# Tuning an antibody against a Streptomyces GRAM domain

The target is a GRAM domain-containing protein from Streptomyces, possibly a single domain of it: MADQEYQATGVRIDRSLRSLTRAGQIRISGGRLSLLTSYGTEIDSAPLGAVEAHKPLFAARDRALAVLNGNRYSLTLGGARDRFLKAVEAARRPRA

The starting binder is an antibody Fv, with heavy-chain and light-chain variable domains: VH: QVQLVESGGGVVQPGRSLRLSCAASGFTLSNYDMHWVRQAPGKGLEWVAVMLYRHNYIDYVDSVKGRFTISRDNSKNTLYLQMNRLRAEDTAVYYCARDSPDYKSDGRPVFTGGMDVWGQGTTVTVSS VL: DIQMTQSPSSLSASVGDRVTITCRASQGINNGLGWYQQKPGKAPKRLIYAASNLSSGVPSRFSGSGSGTEFTLTISSVQPEDFVTYYCLQRWSEVNTFGGGTKVEIK

A model of the two together, with the target as the first chain:
């Protein structure tokens, strides 16, 4: 399986109903998912194999829920949501 | 040659308006995050506003929200700060600044760089 | 907004001294901090980004350290041109915040 690469900008990132950034970034590179501020400072990161990501039950198609290091985030990704979910799912597949 | 030149400062009475301009040369302004920073006489630096280039996200320091508007004209490669309902405490030298990412060895940006190019500043004095 | 407490507000030093300036953030900002130098009558110049990375063309006597809430700018052997004012800047939030500044004066 090829390494997953992904980047999105303009992402609203919330934790526990609190907005951490309204124009943050998400990056998947080198087998890690990183949540970043608008200026690229790390909010959180984890190996993709340790990340959970899902569609929310009651939210629009523009959002994903993610768990990194026990922290729950709501990510507003717009049209890039499904590509993000596919990238996380692909990286969780067994290789060995 | 990368350069920023501010203009449009002056002396105005409280309650009046001014529009500052920041002309960019040597780079395409719409490919960079752009800031306004001010410095009152004898005081420290105060960040004022940002326009993030990828999504045109805009934010301001609380003291100017609703009074100041950042904008740009890509055809003139120029950033603006419209300042309405000016107050004495808005008296300052106003700088525009370019925010540049650093780059990884593979050419991808690292978004933690900061304001690497500054103009010379333009002075705004608000007094009765 | 995130508050930045910079200390000291001024200090005196002789050429060759080691100078240390600190900034404290009101919340964790990871490495989202820069250091800037300003000479009288001039625009600021970036020295350090991401807490510890030296900007291109900046002398190696400047270094930055820290993460989270406590940050330090160090000048290992201060030179005559270094007797100017320094500011930290947090870049965690979209709304940035400068510290209050530190004027480094010749003793």
């Amino acid at each position: 399986m090829a390494d997953q690469e992904y980047q999105a900008t303009g992402v609203r990132i919330d934790r526990s109903l609190r907005s951490l950034t309204r124009a943050g970034q998400i990056r998947i590179s080198g087998g890690r998912l990183s949540l970043l501020t608008s200026y690229g400072t790390e909010i959180d990161s984890a190996p993709l194999g340790a990340v959970e990501a899902h569609k929310p039950l009651f939210a629009a198609r523009d959002r994903a829920l993610a768990v990194l290091n026990g922290n729950r985030y709501s990510l507003t990704l717009g049209g890039a949501r499904d590509r993000f979910l596919k990238a996380v799912e692909a990286a969780r597949r067994p290789r060995a | 040659q990368v350069q920023l030149v501010e203009s449009g400062g002056g002396v105005v009475q409280p309650g009046r308006s001014l529009r500052l301009s920041c002309a960019a040369s040597g780079f395409t302004l719409s490919n960079y995050d752009m800031h306004w920073v001010r410095q009152a006489p004898g005081k420290g630096l105060e960040w004022v506003a940002v326009m993030l280039y990828r999504h045109n996200y805009i934010d301001y320091v609380d003291s100017v929200k609703g009074r100041f508007t950042i904008s740009r004209d890509n055809s003139k490669n120029t950033l603006y700060l419209q300042m309405n309902r000016l107050r004495a405490e808005d008296t300052a030298v106003y700088y525009c600044a370019r925010d540049s990412p650093d780059y990884k060895s593979d050419g991808r940006p690292v978004f933690t760089g900061g304001m690497d190019v500054w103009g010379q500043g333009t002075t705004v004095t608000v007094s009765s | 907004d995130i508050q930045m407490t910079q200390s000291p507000s001024s200090l005196s030093a002789s050429v060759g001294d080691r100078v240390t300036i600190t900034c404290r953030a009101s919340q964790g900002i990871n490495n989202g901090l820069g250091w800037y130098q300003q000479k009288p009558g001039k625009a600021p110049k970036r020295l350090i980004y991401a807490a510890s990375n030296l900007s291109s063309g900046v002398p190696s006597r400047f270094s930055g350290s820290g993460s989270g809430t406590e940050f330090t700018l160090t000048i290992s052997s201060v030179q005559p041109e270094d007797f100017v004012t320094y500011y930290c800047l947090q870049r965690w939030s979209e709304v940035n915040t400068f510290g209050g500044g530190t004027k480094v004066e010749i003793k």

Numbering runs sequentially along each chain. The site centres on the target's S38–E42 loop, whose Y39 lies among heavy-chain H35 and L52 and light-chain R91 and N96. The antibody also reaches the target's R22–A23 loop and the strand carrying T9 and G10.

All structures and outcomes here are computed rather than measured, with each effect coming from a comparison of predicted interfaces. Every trial mutates the best design so far, called the parent.

## The rim at target R22 and T41

Trial 1 combines heavy-chain Y57R with light-chain N31D. The tyrosine, in CDR-H2, rests against target R22 and A23, while the CDR-L1 asparagine grazes target T41. The variant scores far below the parent. It has no reliable pose to inspect, though placing an arginine beside target R22 could plausibly cause repulsion.

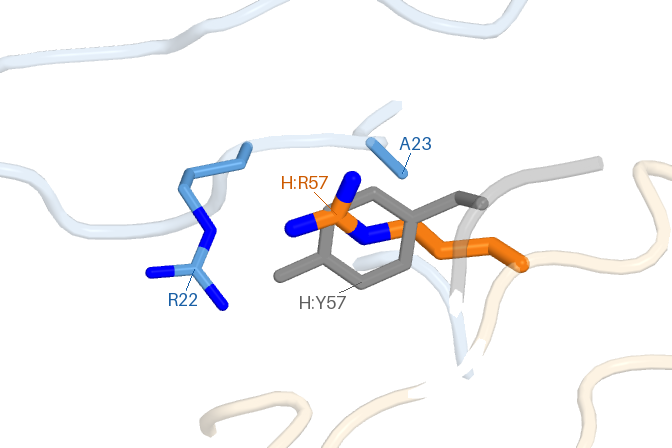
Heavy-chain Y57R beside target R22 and A23, with the old side chain gray, the new one orange and the target's residues blue. Only one of the repeated predictions is pictured each time, with dashes for its possible hydrogen bonds; a bond that most other predictions lack is treated as absent in the text.

Trial 2 makes light-chain N30L/S93T. The asparagine hydrogen-bonds to the backbone of target E42, and the serine, in CDR-L3, just brushes target Y39. The modelled interaction gets weaker. Leucine leans on target T41 but cannot make the hydrogen bond, and threonine stays as marginal as serine was. The lost bond is the likelier cost.

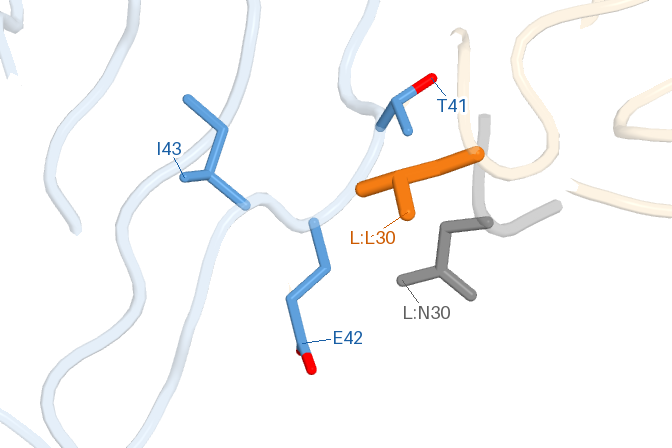
Light-chain N30L with target T41, E42 and I43.

## The CDR3 loops around target Y39 and G40

In trial 3, the mutations are light-chain R91Y/S93N, both in CDR-L3. The arginine lies against target Y39, which the serine hardly reaches. This pair is predicted to destabilize the complex severely, and the binding geometry becomes uncertain. A rigid ring may fit poorly where the flexible arginine sat.

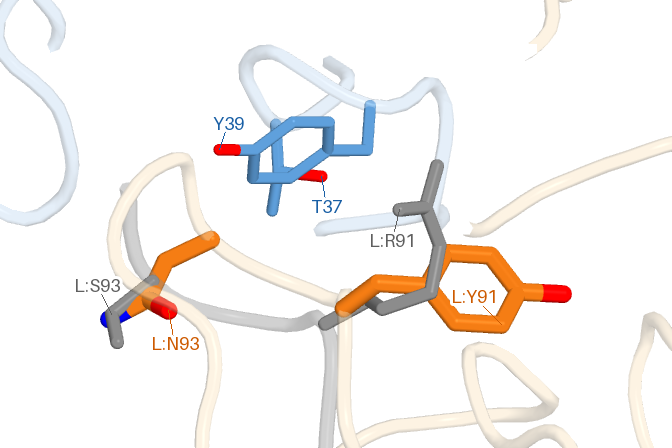
Light-chain R91Y/S93N overlaid on the parent's pose, with target T37 and Y39.

Trial 4, light-chain N31F/R91K, changes the asparagine at the edge of target T41 and the same arginine against target Y39. The variant is predicted to bind much more weakly and finds no dependable placement. Lysine keeps the positive charge, so arginine's flat guanidinium group may matter, although the bulky new phenylalanine could also be responsible.

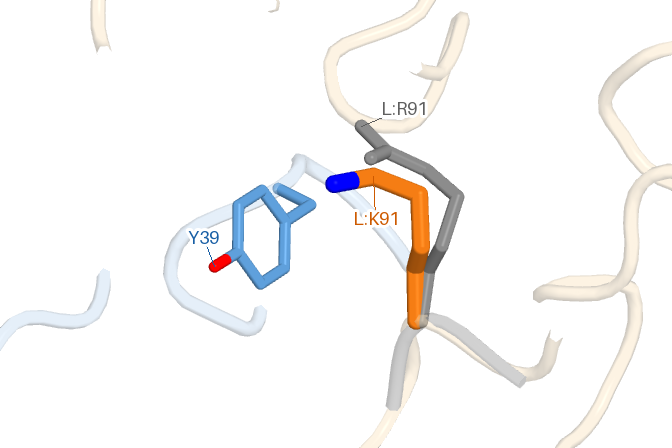
Light-chain R91K overlaid on the parent's pose, next to target Y39.

Trial 5 uses light-chain N30S/R91I, replacing the side chains that bond to the target's E42 backbone and flank its Y39. The result falls far below the parent, with no trustworthy structure. Serine may be too short for the bond, and branched isoleucine is probably a poor copy of arginine's shape.

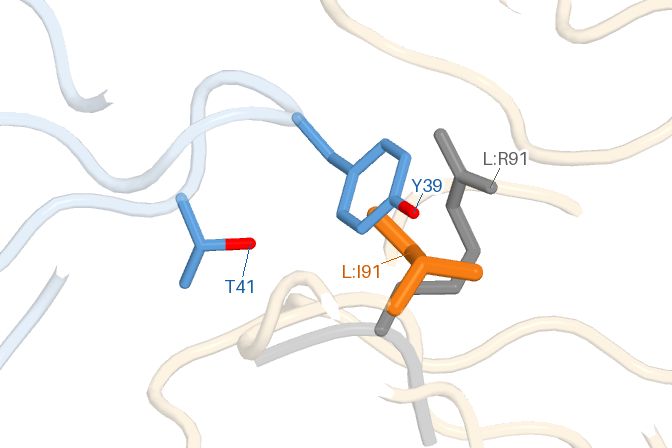
Light-chain R91I overlaid on the parent's pose, with target Y39 and T41.

Trial 6 pairs heavy-chain F111T with light-chain G32I. The CDR-H3 phenylalanine shares a backbone-to-backbone hydrogen bond with target G40, and the CDR-L1 glycine sits at the fringe of target T41. The modelled interaction weakens sharply, leaving the pose unresolved. Both new residues branch close to the backbone, which might distort their loops.

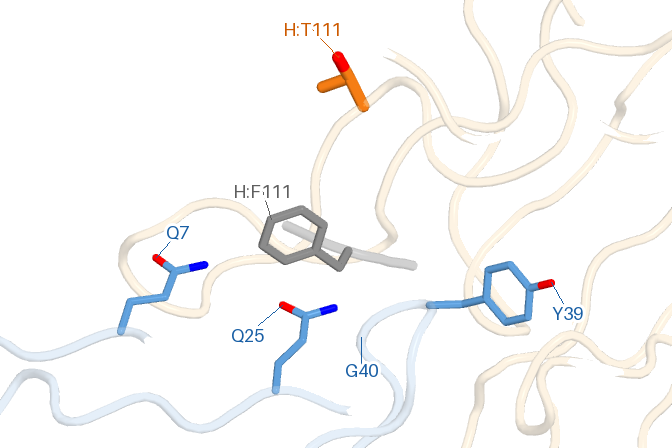
Heavy-chain F111T overlaid on the parent's pose, among target Q7, Q25, Y39 and G40.

Trial 7 joins heavy-chain F111Y to light-chain R91Q, at positions that meet target G40 and Y39 respectively. Predicted binding is far weaker, and no clear arrangement emerges. Every replacement of light-chain R91 has come with a large loss, which suggests that the arginine matters, though it never changes alone.

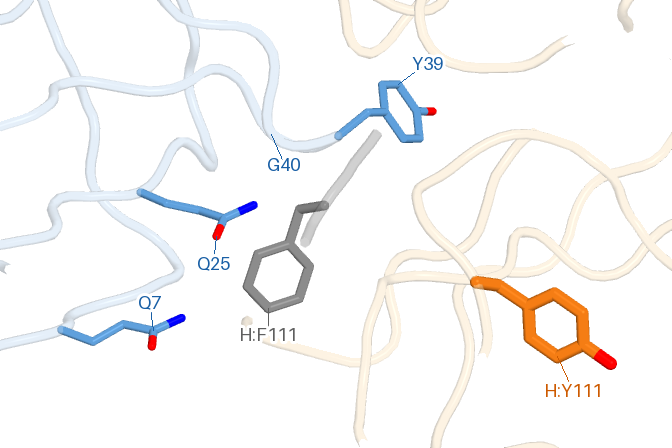
Heavy-chain F111Y overlaid on the parent's pose, among target Q7, Q25, Y39 and G40.

Trial 8 makes light-chain W92F/S93N. The CDR-L3 tryptophan covers target T37, T41 and I43, while the serine skims target Y39. The pair is predicted to stabilize the complex, and this variant becomes the parent.

Phenylalanine covers the same patch and adds a hydrogen bond from its backbone to target T37. Asparagine bonds to the backbone of target L20 and touches target T21. Elsewhere, the heavy-chain V110 backbone bonds to target Q25, light-chain N96 trades packing against target Y39 for a hydrogen bond, and heavy-chain T112 loses contact with target G40. The smaller ring may let the loop settle where its polar groups find partners, but neither mutation can take sole credit. The presence of light-chain S93N here also points to R91Y as the likelier problem in trial 3.

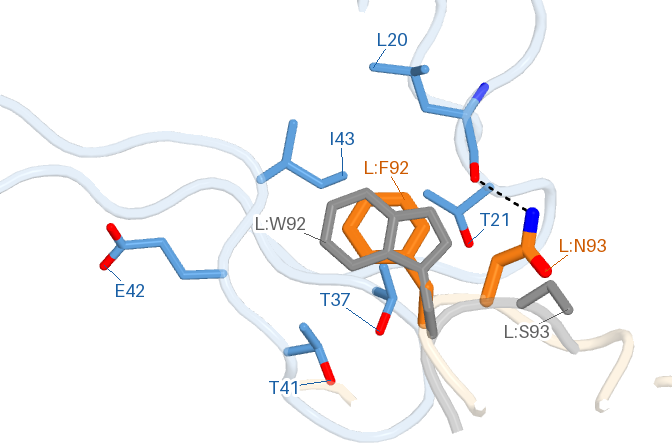
Light-chain W92F/S93N with target L20, T21, T37, T41 and I43.

## The walls of the pocket for target Y39

Trial 9 introduces heavy-chain V50F/Y57L in CDR-H2. The valine only grazes target Y39, and the tyrosine spans target R22 and A23. The design scores far below its new parent. Leucine keeps contact with target R22 alone, which the phenylalanine also brushes. Heavy-chain D59 gains a salt bridge to that arginine, but heavy-chain H55 loses a hydrogen bond to target T9 and light-chain E94 stops packing against target A23. The altered bulk may shift how the antibody sits.

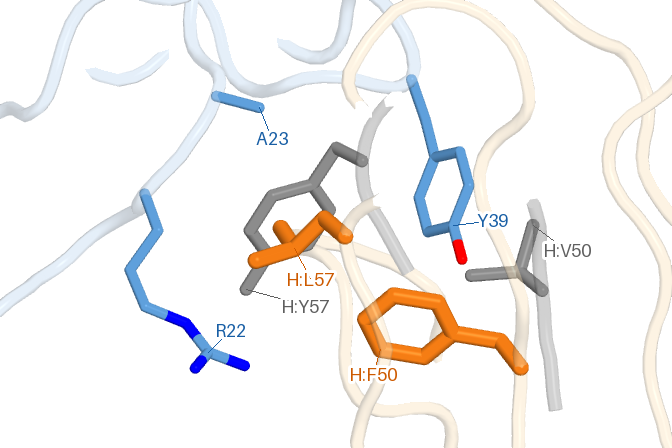
Heavy-chain V50F/Y57L with target R22, A23 and Y39.

Trial 10 combines heavy-chain D99Y, in CDR-H3, with light-chain G32I. The old residues make only glancing contact with target Y39 and T41, respectively. The complex is predicted to be much less stable, and its geometry is unreliable. Both mutations add bulk, and both trials containing light-chain G32I fare badly, so a faint contact may not mean there is room to spare.

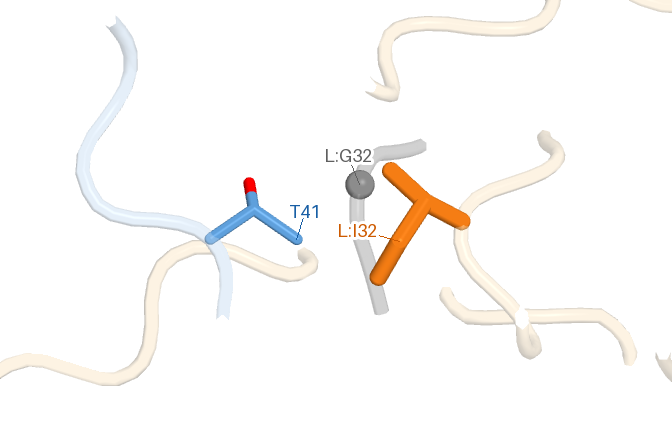
Light-chain G32I near target T41.

In trial 11, heavy-chain F111L accompanies light-chain N96D. In this parent the phenylalanine rests on target G40, and the CDR-L3 asparagine hydrogen-bonds to target Y39. The modelled interaction gets much weaker. Locally little looks amiss: leucine touches target G40 and T41, and aspartate still bonds to target Y39. However, hydrogen bonds disappear between heavy-chain H55 and target T9, heavy-chain V110 and target Q25, and light-chain E94 and target Y39. A partly buried charge or the missing ring could be unsettling the wider interface.

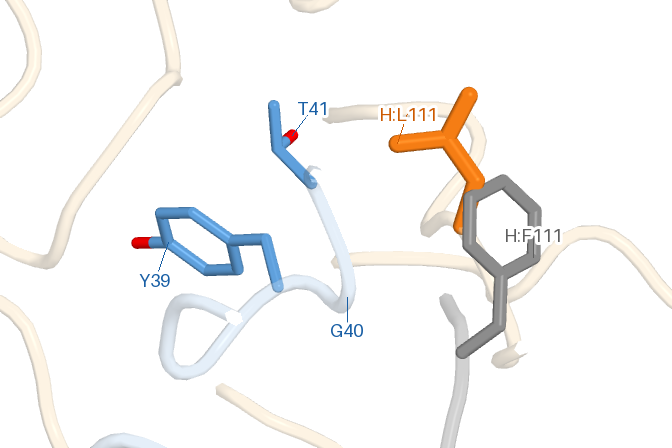
Heavy-chain F111L with target Y39, G40 and T41.

Trial 12 brings together heavy-chain L52H and light-chain I29L. The CDR-H2 leucine presses against target Y39, and the CDR-L1 isoleucine scarcely meets target T41. This variant is predicted to bind far more weakly. Both new residues keep those contacts, but the backbone bonds from heavy-chain V110 and T112 to target Q25 and Y39 vanish. A polar histidine beside the tyrosine may disturb how the target meets CDR-H3.

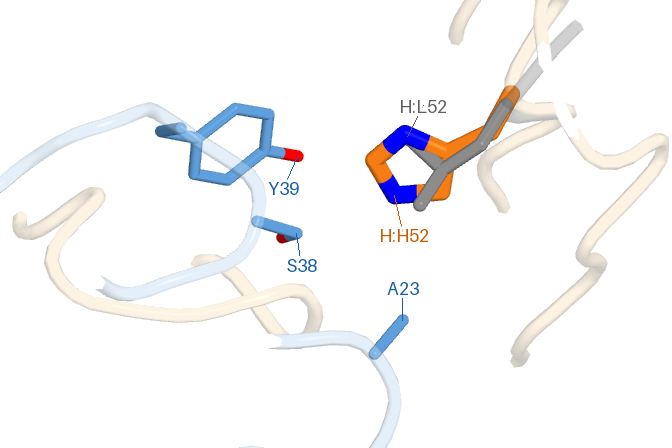
Heavy-chain L52H with target A23, S38 and Y39.

## The target's strands and neighbouring loops

Trial 13 makes heavy-chain Y57F/R108W. The tyrosine lies over target R22 and A23. The CDR-H3 arginine forms a salt bridge with target E5 and touches target Q7, while sitting near the like charge of target R27. The variant is predicted to bind more tightly, and both mutations pass into the new parent.

Tryptophan spreads across target Q7, A8, T9 and R27, and its backbone hydrogen-bonds to that arginine. Phenylalanine preserves the tyrosine's contacts. Heavy-chain D59 gains a salt bridge to target R22, while light-chain F92 loses touch with target I43. Broader packing and relief from repulsion probably outweigh the lost bridge to target E5, although the mutations are not tested separately.

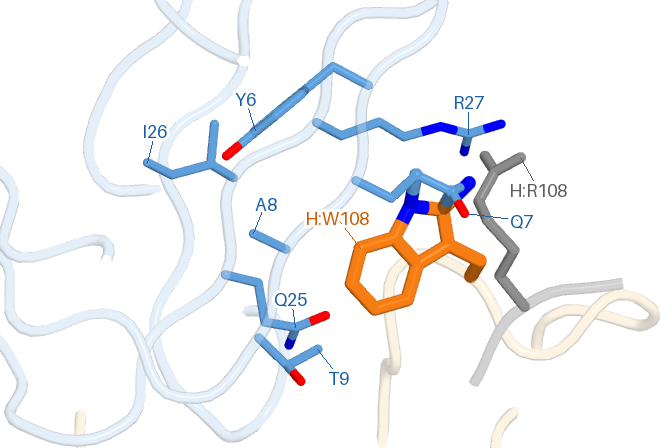
Heavy-chain R108W with target Y6 through T9 and Q25 through R27.

Trial 14 pairs heavy-chain T112F with light-chain F92M. The threonine bonds backbone to backbone with target Y39. The phenylalanine covers target T37 and T41 and bonds to the former through its backbone. The pair is predicted to destabilize the complex greatly. Yet those contacts all survive, the new ring meets target Y39, and only the contact between light-chain N93 and target T37 goes. The contacts do not explain so large a drop.

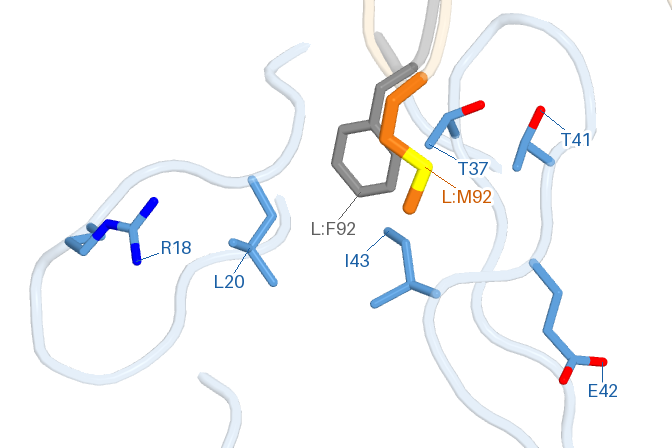
Light-chain F92M with nearby target residues, including T37, T41 and I43.

Trial 15 tests heavy-chain H55L/F57Q in CDR-H2. The histidine touches and hydrogen-bonds to target T9 and G10, and the phenylalanine covers target R22 and A23. The variant scores below the parent. Leucine retains the packing without the bonds, glutamine reaches only target A23, and light-chain N93 again leaves target T37. Both the lost bonds and the reduced cover of target R22 are plausible costs.

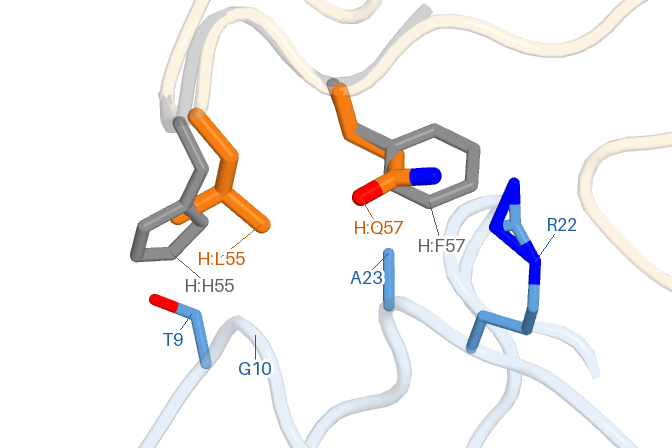
Heavy-chain H55L/F57Q with target T9, G10, R22 and A23.

Trial 16 combines heavy-chain F57D with light-chain N30E, changing the ring over target R22 and A23 and the amide bonded to the target's E42 backbone. Modelled binding weakens. Aspartate touches only target A23, despite having a charge that could complement target R22. Glutamate rests on target T41 without the old hydrogen bond. Light-chain E94 gains a backbone bond to target S38, while light-chain N93 loses target T37. The acidic side chains seem unable to replace what the ring and amide supplied.

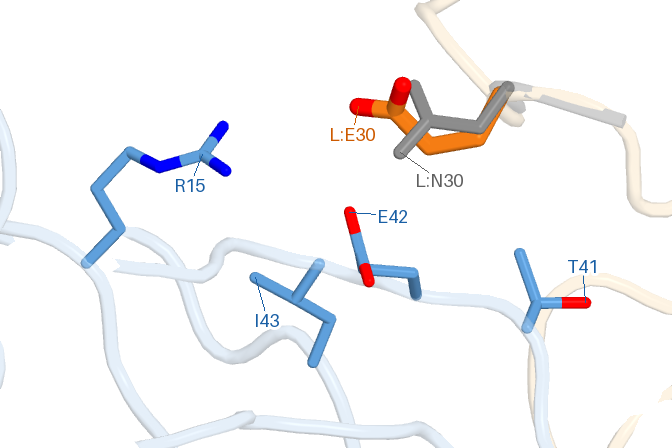
Light-chain N30E with target R15, T41, E42 and I43.

## The whole interface

The best design comes from trial 13, carries light-chain W92F/S93N and heavy-chain Y57F/R108W, and scores far above the start: VH: QVQLVESGGGVVQPGRSLRLSCAASGFTLSNYDMHWVRQAPGKGLEWVAVMLYRHNFIDYVDSVKGRFTISRDNSKNTLYLQMNRLRAEDTAVYYCARDSPDYKSDGWPVFTGGMDVWGQGTTVTVSS VL: DIQMTQSPSSLSASVGDRVTITCRASQGINNGLGWYQQKPGKAPKRLIYAASNLSSGVPSRFSGSGSGTEFTLTISSVQPEDFVTYYCLQRFNEVNTFGGGTKVEIK

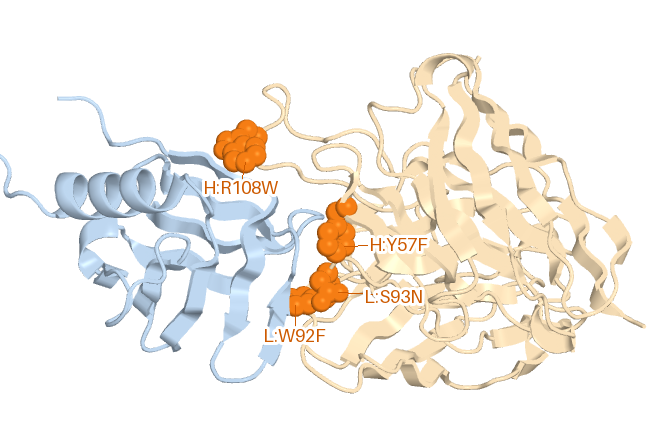
The final complex, with the target pale blue, the binder pale orange and the side chains that differ from the start as orange spheres.

The predictions favor keeping the pocket around target Y39 intact: heavy-chain H35 and hydrophobic L52, with arginine at light-chain 91 and a neutral amide at light-chain 96. Heavy-chain T112 holds the target's Y39 backbone, and heavy-chain F111 rests on target G40. Light-chain E94, never mutated here, links both target loops through hydrogen bonds.

Around that core, they favor aromatic side chains: tryptophan at heavy-chain 108 over the strands, and phenylalanine at heavy-chain 57 and light-chain 92. Where the target offers its backbone, they favor hydrogen-bonding partners, namely heavy-chain H55 and light-chain N30 and N93.

Because the mutations come in pairs, advice on any single position is an inference. With that limit, the predictions argue against adding bulk or new charge around target Y39, enlarging light-chain G32, placing positive side chains beside target R22 or R27, and trading a hydrogen bond to the target's backbone for packing alone.